# Shaping a minibinder against TusB

A tryptophan, the second-to-last residue of its chain, marks this site on the sulfurtransferase complex subunit TusB from Dasania. It sits in a strand, near a helix bearing both hydrophobic and acidic side chains.

Target sequence: MSSLHIVNKSPLSHSCLDECLSCCQQGDELLLIEDGVLALSSLKPQQLDKLNALGLQPYVLAADVAARGLSTRLLPPFQSCDDTGFVDLCVKHPKSISWF

Starting binder, 68 residues: MEELLKKAEKIAEENKYDMPLQYIYRILLRWIEEGRSDEEIRDAIRKLIEYAELQKKYGGVTRRSKNQ

Structure prediction before any mutation:
Amino acid sequence: MSSLHIVNKSPLSHSCLDECLSCCQQGDELLLIEDGVLALSSLKPQQLDKLNALGLQPYVLAADVAARGLSTRLLPPFQSCDDTGFVDLCVKHPKSISWF
Amino acid sequence: MEELLKKAEKIAEENKYDMPLQYIYRILLRWIEEGRSDEEIRDAIRKLIEYAELQKKYGGVTRRSKNQ
């Protein structure tokens, strides 16, 4: 049973992403929304190592990336997610966990 | 389509504190305002209903960020 993890806080100001990564299992997916997309400019090497070890490619909500002027930072392992992608992710996984 | 919209509204009202559900509902309302096709809107409503059923069955969790 896989889970969708949603993080809405900046990794610079909150531990949400670190807490989330400590709970993620193989097959889970990660979606960053609102200030959580600031991970695009502030991801620590240890966080990247954890993503790679789990095989995670985090989604970032495109509208939140654009609103913060981060579109040029959208590089692997991150991938863009639009409104349709958000809805699809929510029904793809049986369980959703929000780290707010 | 009107019956589906009423169902979507009821689901959103019953789940005020499920933030992914509220996001899907806000997307639905925005797509209606933008004049998206009936097929797209019906698909979004079906997925809202499906998401709500998944939460009933498996239980979603909101975790609050500690001390910031």

All structures and binding effects here are computed rather than measured, and may be mistaken. Each mutant is made from, and compared with, the best design so far. Residues belong to the binder unless marked as the target's.

## Helix 3 and the paired strand

What do K47I, Y58F and R64Y do to modelled affinity? In helix 3, K47 lies against target V87 and V91 and forms a salt bridge with target D88, while Y58 covers target M1 and P94. Strand residue R64 grazes target F100.

Prediction: They reduce it greatly and are dropped. No reliable bound arrangement emerges, so contacts cannot explain the loss.

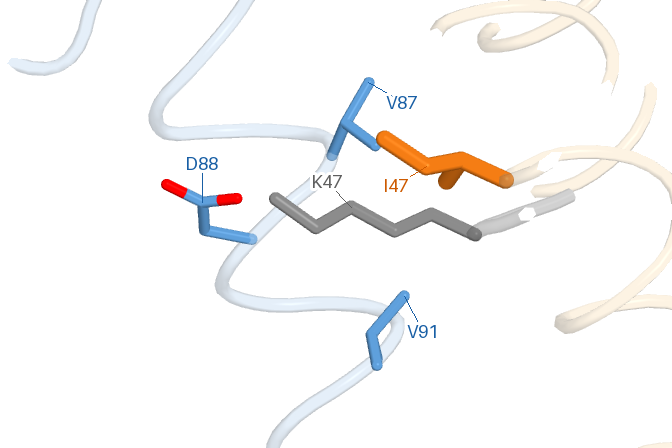
K47I beside target V87, D88 and V91, with the old side chain gray, the new one orange and target residues blue. Here and below, any dashes link polar atoms that lie close in one sampled model; the description keeps to bonds found in a majority of the models.

Would A44V with R63I be a gain or a loss? A44, in helix 3, has no lasting target contact. R63 rests on target W99 and pairs its backbone with target S98 and F100.

Prediction: A gain, and both carry forward. I63 keeps those contacts and adds target I97, while V44 stays uninvolved. A β-branched hydrophobic residue probably suits this strand, though neither substitution is tested alone.

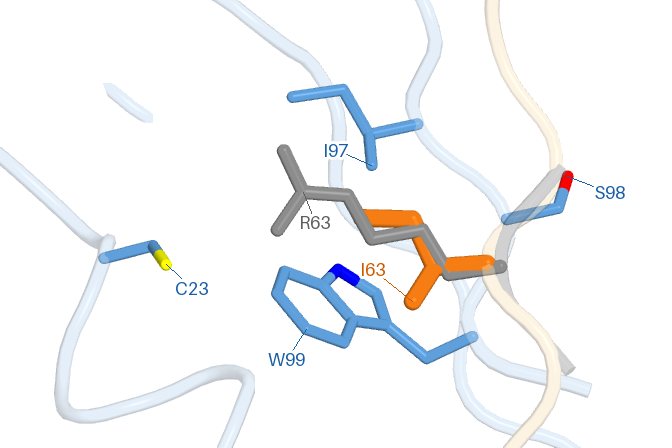
R63I with target C23, I97, S98 and W99.

## Across the helices and strand

Should W31F with T62N be a priority to make? W31, in helix 2, hydrogen-bonds to target D83, and strand residue T62 touches target S98 and F100.

Prediction: Not particularly; binding is about unchanged, and neither is kept. F31 lies against target D83 and T84, and N62 only brushes target S98. The tryptophan's hydrogen bond seems dispensable.

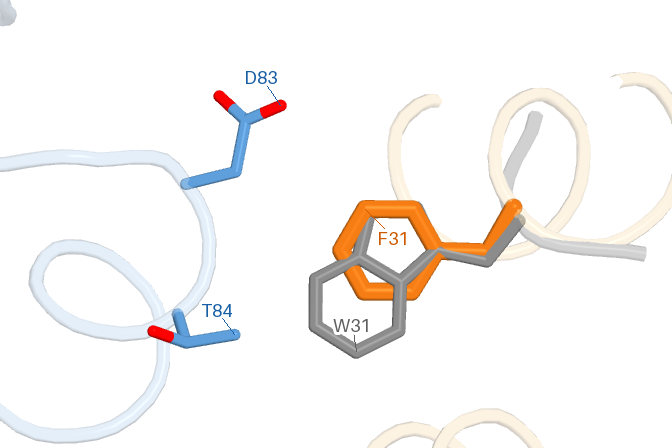
W31F with target D83 and T84.

Do I27L, K47R and L54R sacrifice predicted binding strength? I27, in helix 2, touches target D83 and F86. K47 pairs with target D88, and L54, also in helix 3, meets target V91.

Prediction: Yes, severely, so they are discarded. R47 retains the salt bridge and R54 hydrogen-bonds to the backbone of target V91 and H93, but L27 loses target F86. The polar bonds may not repay the lost hydrophobic packing.

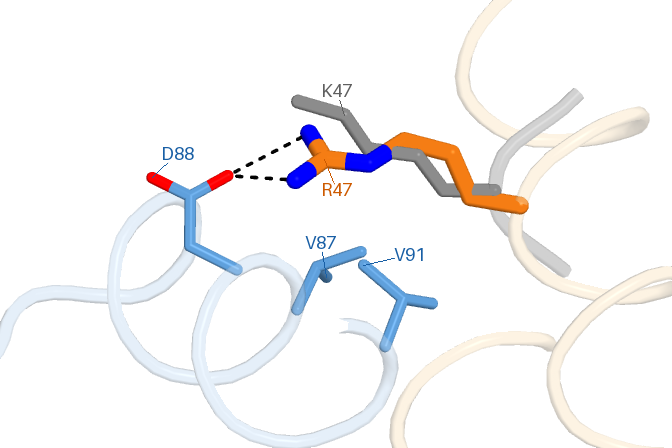
K47R with target V87, D88 and V91.

What do Y23R, E50L and T62Q do to computed affinity? Y23, in helix 2, contacts target I33, L61 and F86. E50, in helix 3, meets target V91, and T62 touches target S98 and F100.

Prediction: They raise it, and all three carry forward. R23 keeps target F86 and forms a salt bridge with target D64, while R26 gains one with target E34. L50 rests on target V91, and Q62 hydrogen-bonds to target S98. Charge pairing, a greasier partner for valine and the new hydrogen bond could each contribute.

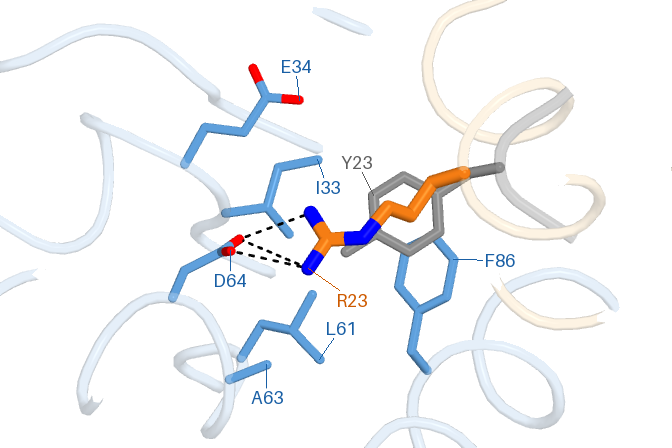
Y23R with target I33, E34, L61, D64 and F86.

Would I24Y, Y51T and Q55Y be a gain or a loss? I24, in helix 2, nestles against target F86, V87 and C90. In helix 3, Y51 touches target C90 and Q55 bonds to the backbone of target S96.

Prediction: A large loss, and none is kept. Y55 still bonds to target S96, but Y24 loses target C90 and T51 hardly reaches it. Tyrosine may be too bulky at position 24.

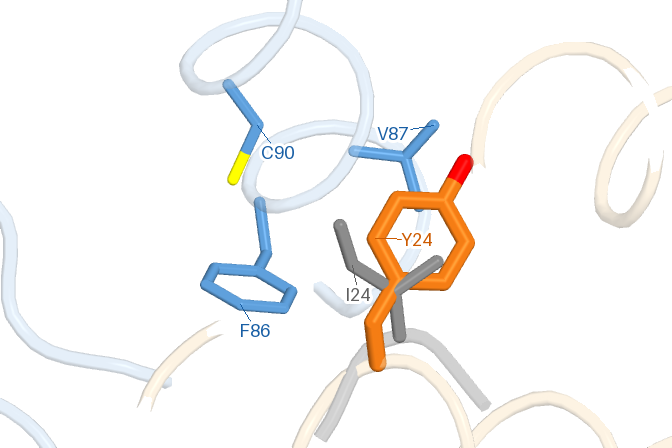
I24Y with target F86, V87 and C90.

Do R26K, Y58V and Q62L deserve priority? R26 pairs with target E34, Y58 covers target M1, P94 and K95, and Q62 hydrogen-bonds to target S98.

Prediction: No; binding falls, so they are set aside. V58 keeps the same partners, but K26 loses the salt bridge and L62 cannot form the side-chain hydrogen bond. These polar losses are plausible causes.

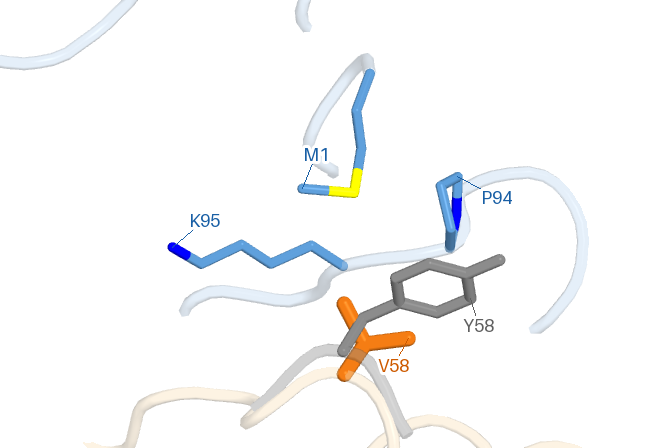
Y58V with target M1, P94 and K95.

Do I24P and K47R sacrifice modelled strength? I24 sits against target F86, V87 and C90, and K47 spans target V87, D88 and V91.

Prediction: Yes, heavily, and both are dropped. The binder cannot be placed with confidence. Proline, lacking a backbone NH, may disrupt helix 2, although R47 could share the blame.

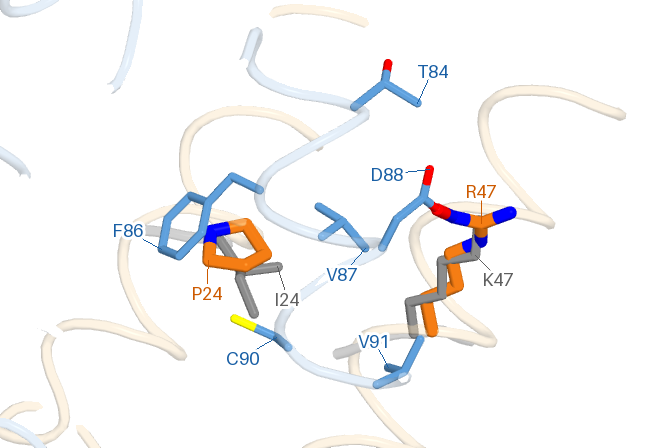
I24P and K47R with target F86, V87, D88, C90 and V91.

What do L54F and R64M do to expected affinity? L54 touches target V91, and R64 lies on target F100.

Prediction: They reduce it and are not kept. F54 adds target P94, while M64 nearly loses target F100. The larger ring may unsettle helix 3, since Q55 and Y58 each lose a contact.

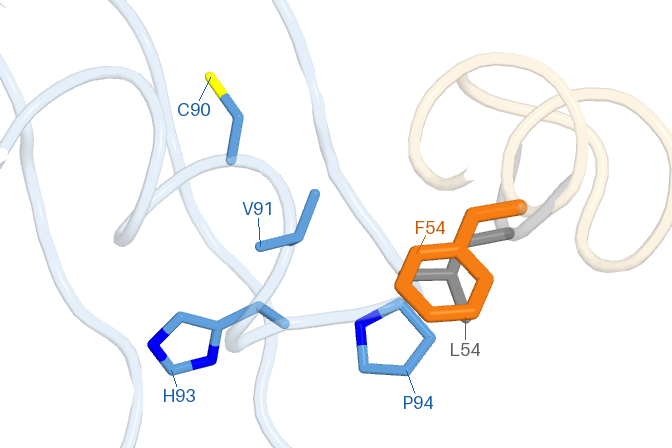
L54F with target C90, V91, H93 and P94.

Would R23M with R30L be a gain or a loss? These helix 2 arginines pair with target D64 and D83, respectively.

Prediction: A loss, so the arginines stay. M23 touches target I33 and F86, and L30 has no stable partner. Both salt bridges vanish, along with that of R26, suggesting that this acidic surface favors positive charge.

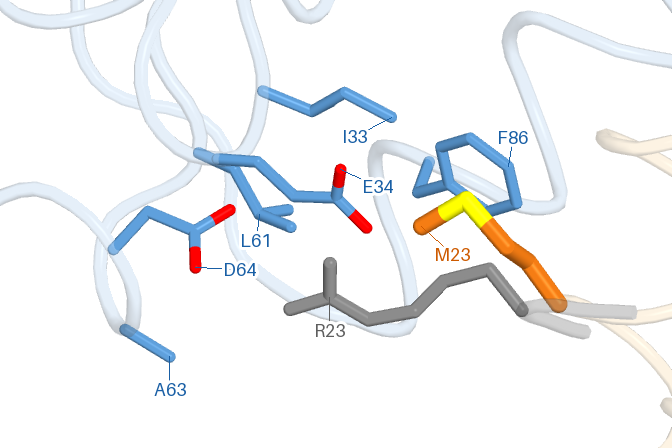
R23M with target I33, E34, D64 and F86.

## The strand, the tail and neighboring helices

Should I63V with R64K be prioritized? The side chain of I63 contacts target I97 and W99, and R64 meets target F100.

Prediction: There is no particular reason to; binding is about the same, and neither is adopted. V63 loses target I97 but keeps target W99 and the backbone pairing, and K64 still meets target F100. Similar side chains apparently suffice.

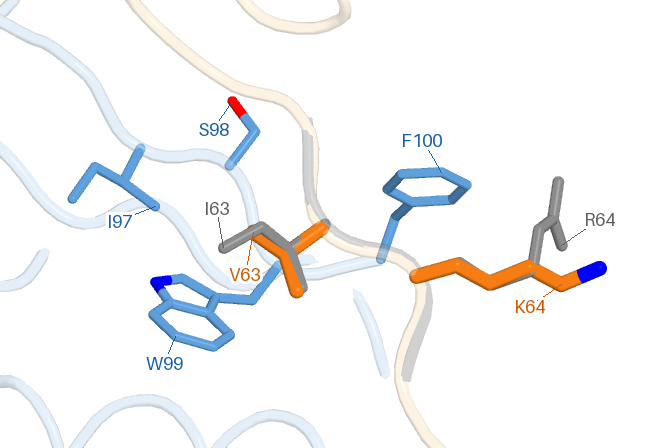
I63V and R64K with target I97, S98, W99 and F100.

Do Y51A, R64K and K66P sacrifice computed strength? Y51 touches target C90 and R64 touches target F100. In the tail, K66 makes backbone hydrogen bonds with target S15 and E19.

Prediction: No, strength is roughly preserved, though the best design so far stands. K64 holds its contact, while A51 and P66 only skim the target. The ring at 51 and the bonds at 66 therefore look nonessential.

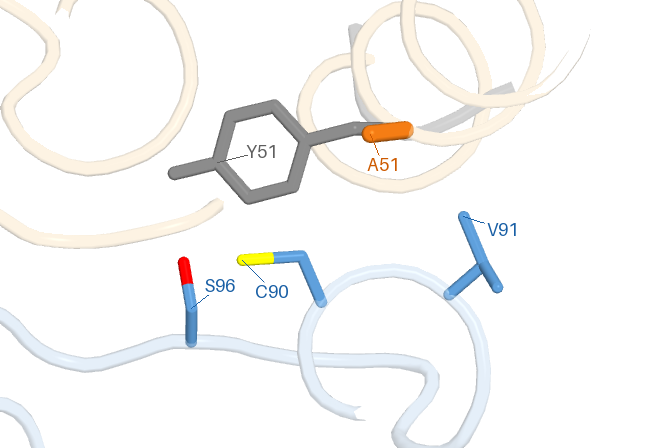
Y51A with target C90, V91 and S96.

What do L54M, I63Y and N67R do to predicted affinity? L54 meets target V91, I63 touches target I97 and W99, and tail residue N67 hydrogen-bonds to target H14.

Prediction: They reduce it and are discarded. M54 adds target P94 and Y63 keeps the same partners, but R67 lets go of target H14. That lost bond, or a poorer fit at 54 or 63, may be responsible.

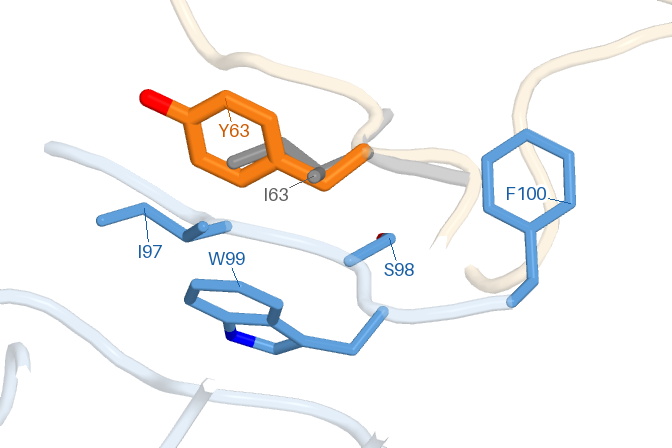
I63Y with target I97, S98, W99 and F100.

Would L54F, S65R and N67Q be a gain or a loss? L54 touches target V91, and N67 bonds to target H14. Just past the strand, S65 meets target C16 and pairs its backbone with target F100.

Prediction: A large loss, and none is kept. F54 again adds target P94, and Q67 scarcely reaches target H14. R65 gains a salt bridge with target E19 but gives up both of serine's contacts. As the earlier L54F mutant suffers less, the tail substitutions probably add to the damage.

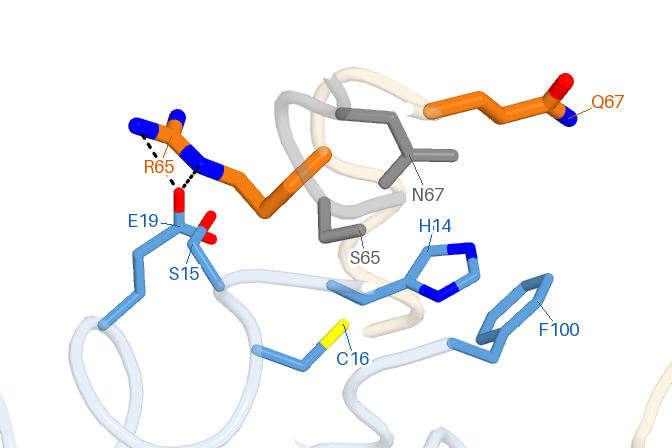
S65R and N67Q with target H14, C16, E19 and F100.

Are G59D, I63Y and S65E worth prioritizing? Loop residue G59 grazes target K95, I63 contacts target I97 and W99, and S65 meets target C16 and F100.

Prediction: No; binding falls, and they are dropped. D59 and Y63 keep the same partners and E65 adds target H14 and S15, but V61 loses target I97. Both mutants carrying Y63 fare worse, hinting that its ring fits poorly.

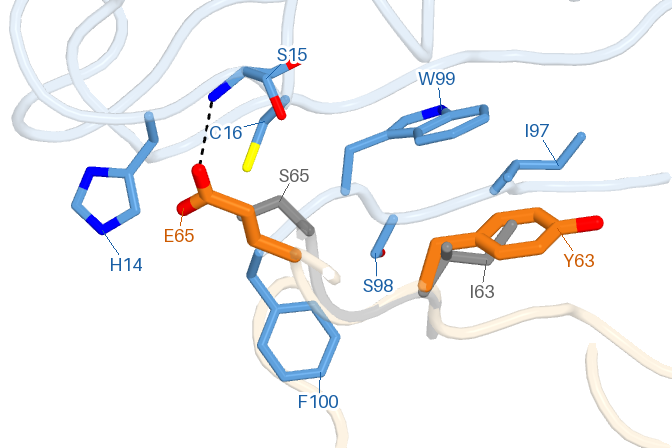
S65E and I63Y with target H14, S15, C16, I97 and W99.

Do K47L, V61I and R64Y sacrifice expected strength? K47 pairs with target D88, and R64 touches target F100. Strand residue V61 meets target I97 and shares backbone bonds with target S96 and S98.

Prediction: Yes, a great deal, so none is kept. I61 adds target K95 and Y64 still meets target F100. L47 retains target V87 and V91 but loses the salt bridge. Lysine's particular fit may matter, since mutants with arginine also suffer, though position 47 never changes alone.

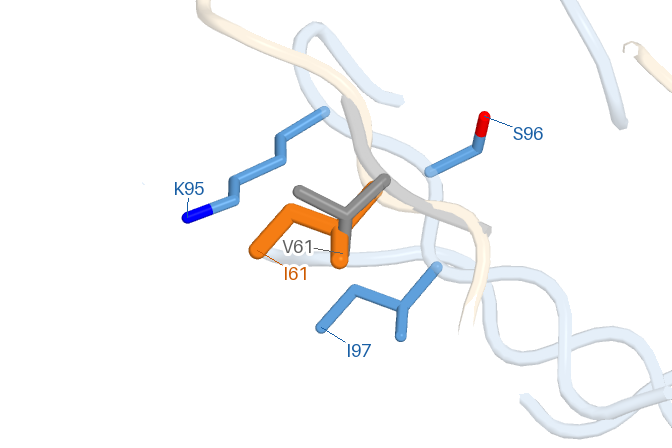
V61I with target K95, S96 and I97.

What do I27Y, L54V and Q55L do to modelled affinity? I27 touches target D83 and F86, L54 meets target V91, and Q55 bonds to target S96.

Prediction: They reduce it sharply and are discarded. Y27 keeps both partners, V54 shifts to target P94, and L55 disengages. R23 switches from target D64 to E34, and R26 loses its salt bridge, so the bulky ring may disturb the charge network.

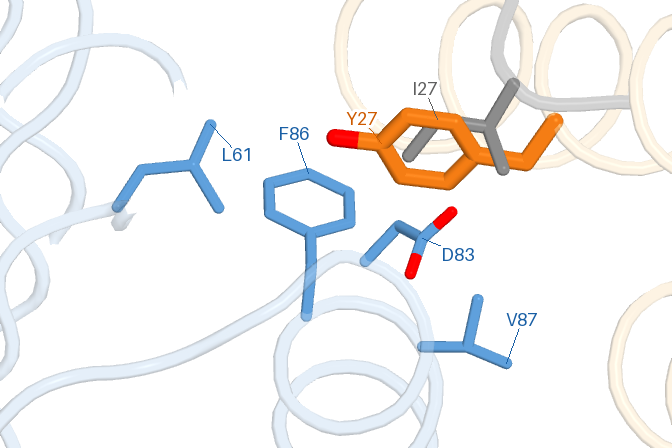
I27Y with target L61, D83, F86 and V87.

## The whole interface

The best design overall carries Y23R, A44V, E50L, T62Q and R63I, and is predicted to bind far better than the start.

Final sequence: MEELLKKAEKIAEENKYDMPLQRIYRILLRWIEEGRSDEEIRDVIRKLILYAELQKKYGGVQIRSKNQ

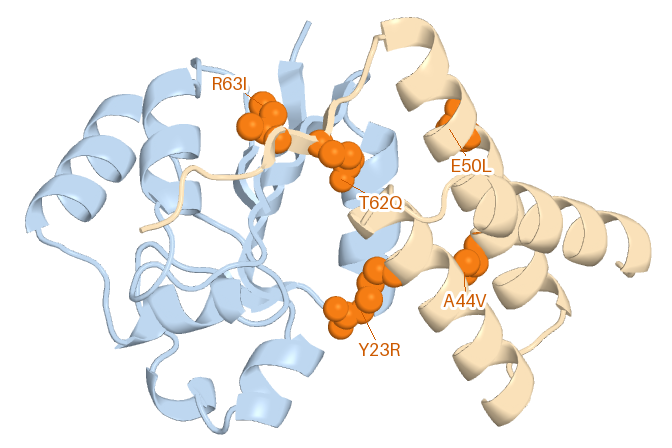
The final complex, with the target pale blue, the binder pale orange and side chains that differ from the start as orange spheres.

On helix 2, the predictions favor isoleucines at 24 and 27 against target F86, with arginines at 23, 26 and 30 facing target D64, E34 and D83. On helix 3, they favor lysine at 47 beside target D88 and leucines at 50 and 54 on target V91.

Along target S96 to F100, they favor backbone pairing, with β-branched hydrophobic residues at 61 and 63, hydrogen-bonding glutamine at 62, and small polar residues at 65 and 67.

Because substitutions always come in groups, each preference is an inference. The predictions argue against proline at 24, aromatic rings at 24, 27, 54 or 63, long charged side chains at 65, and removing the positive charges that face the target's acids.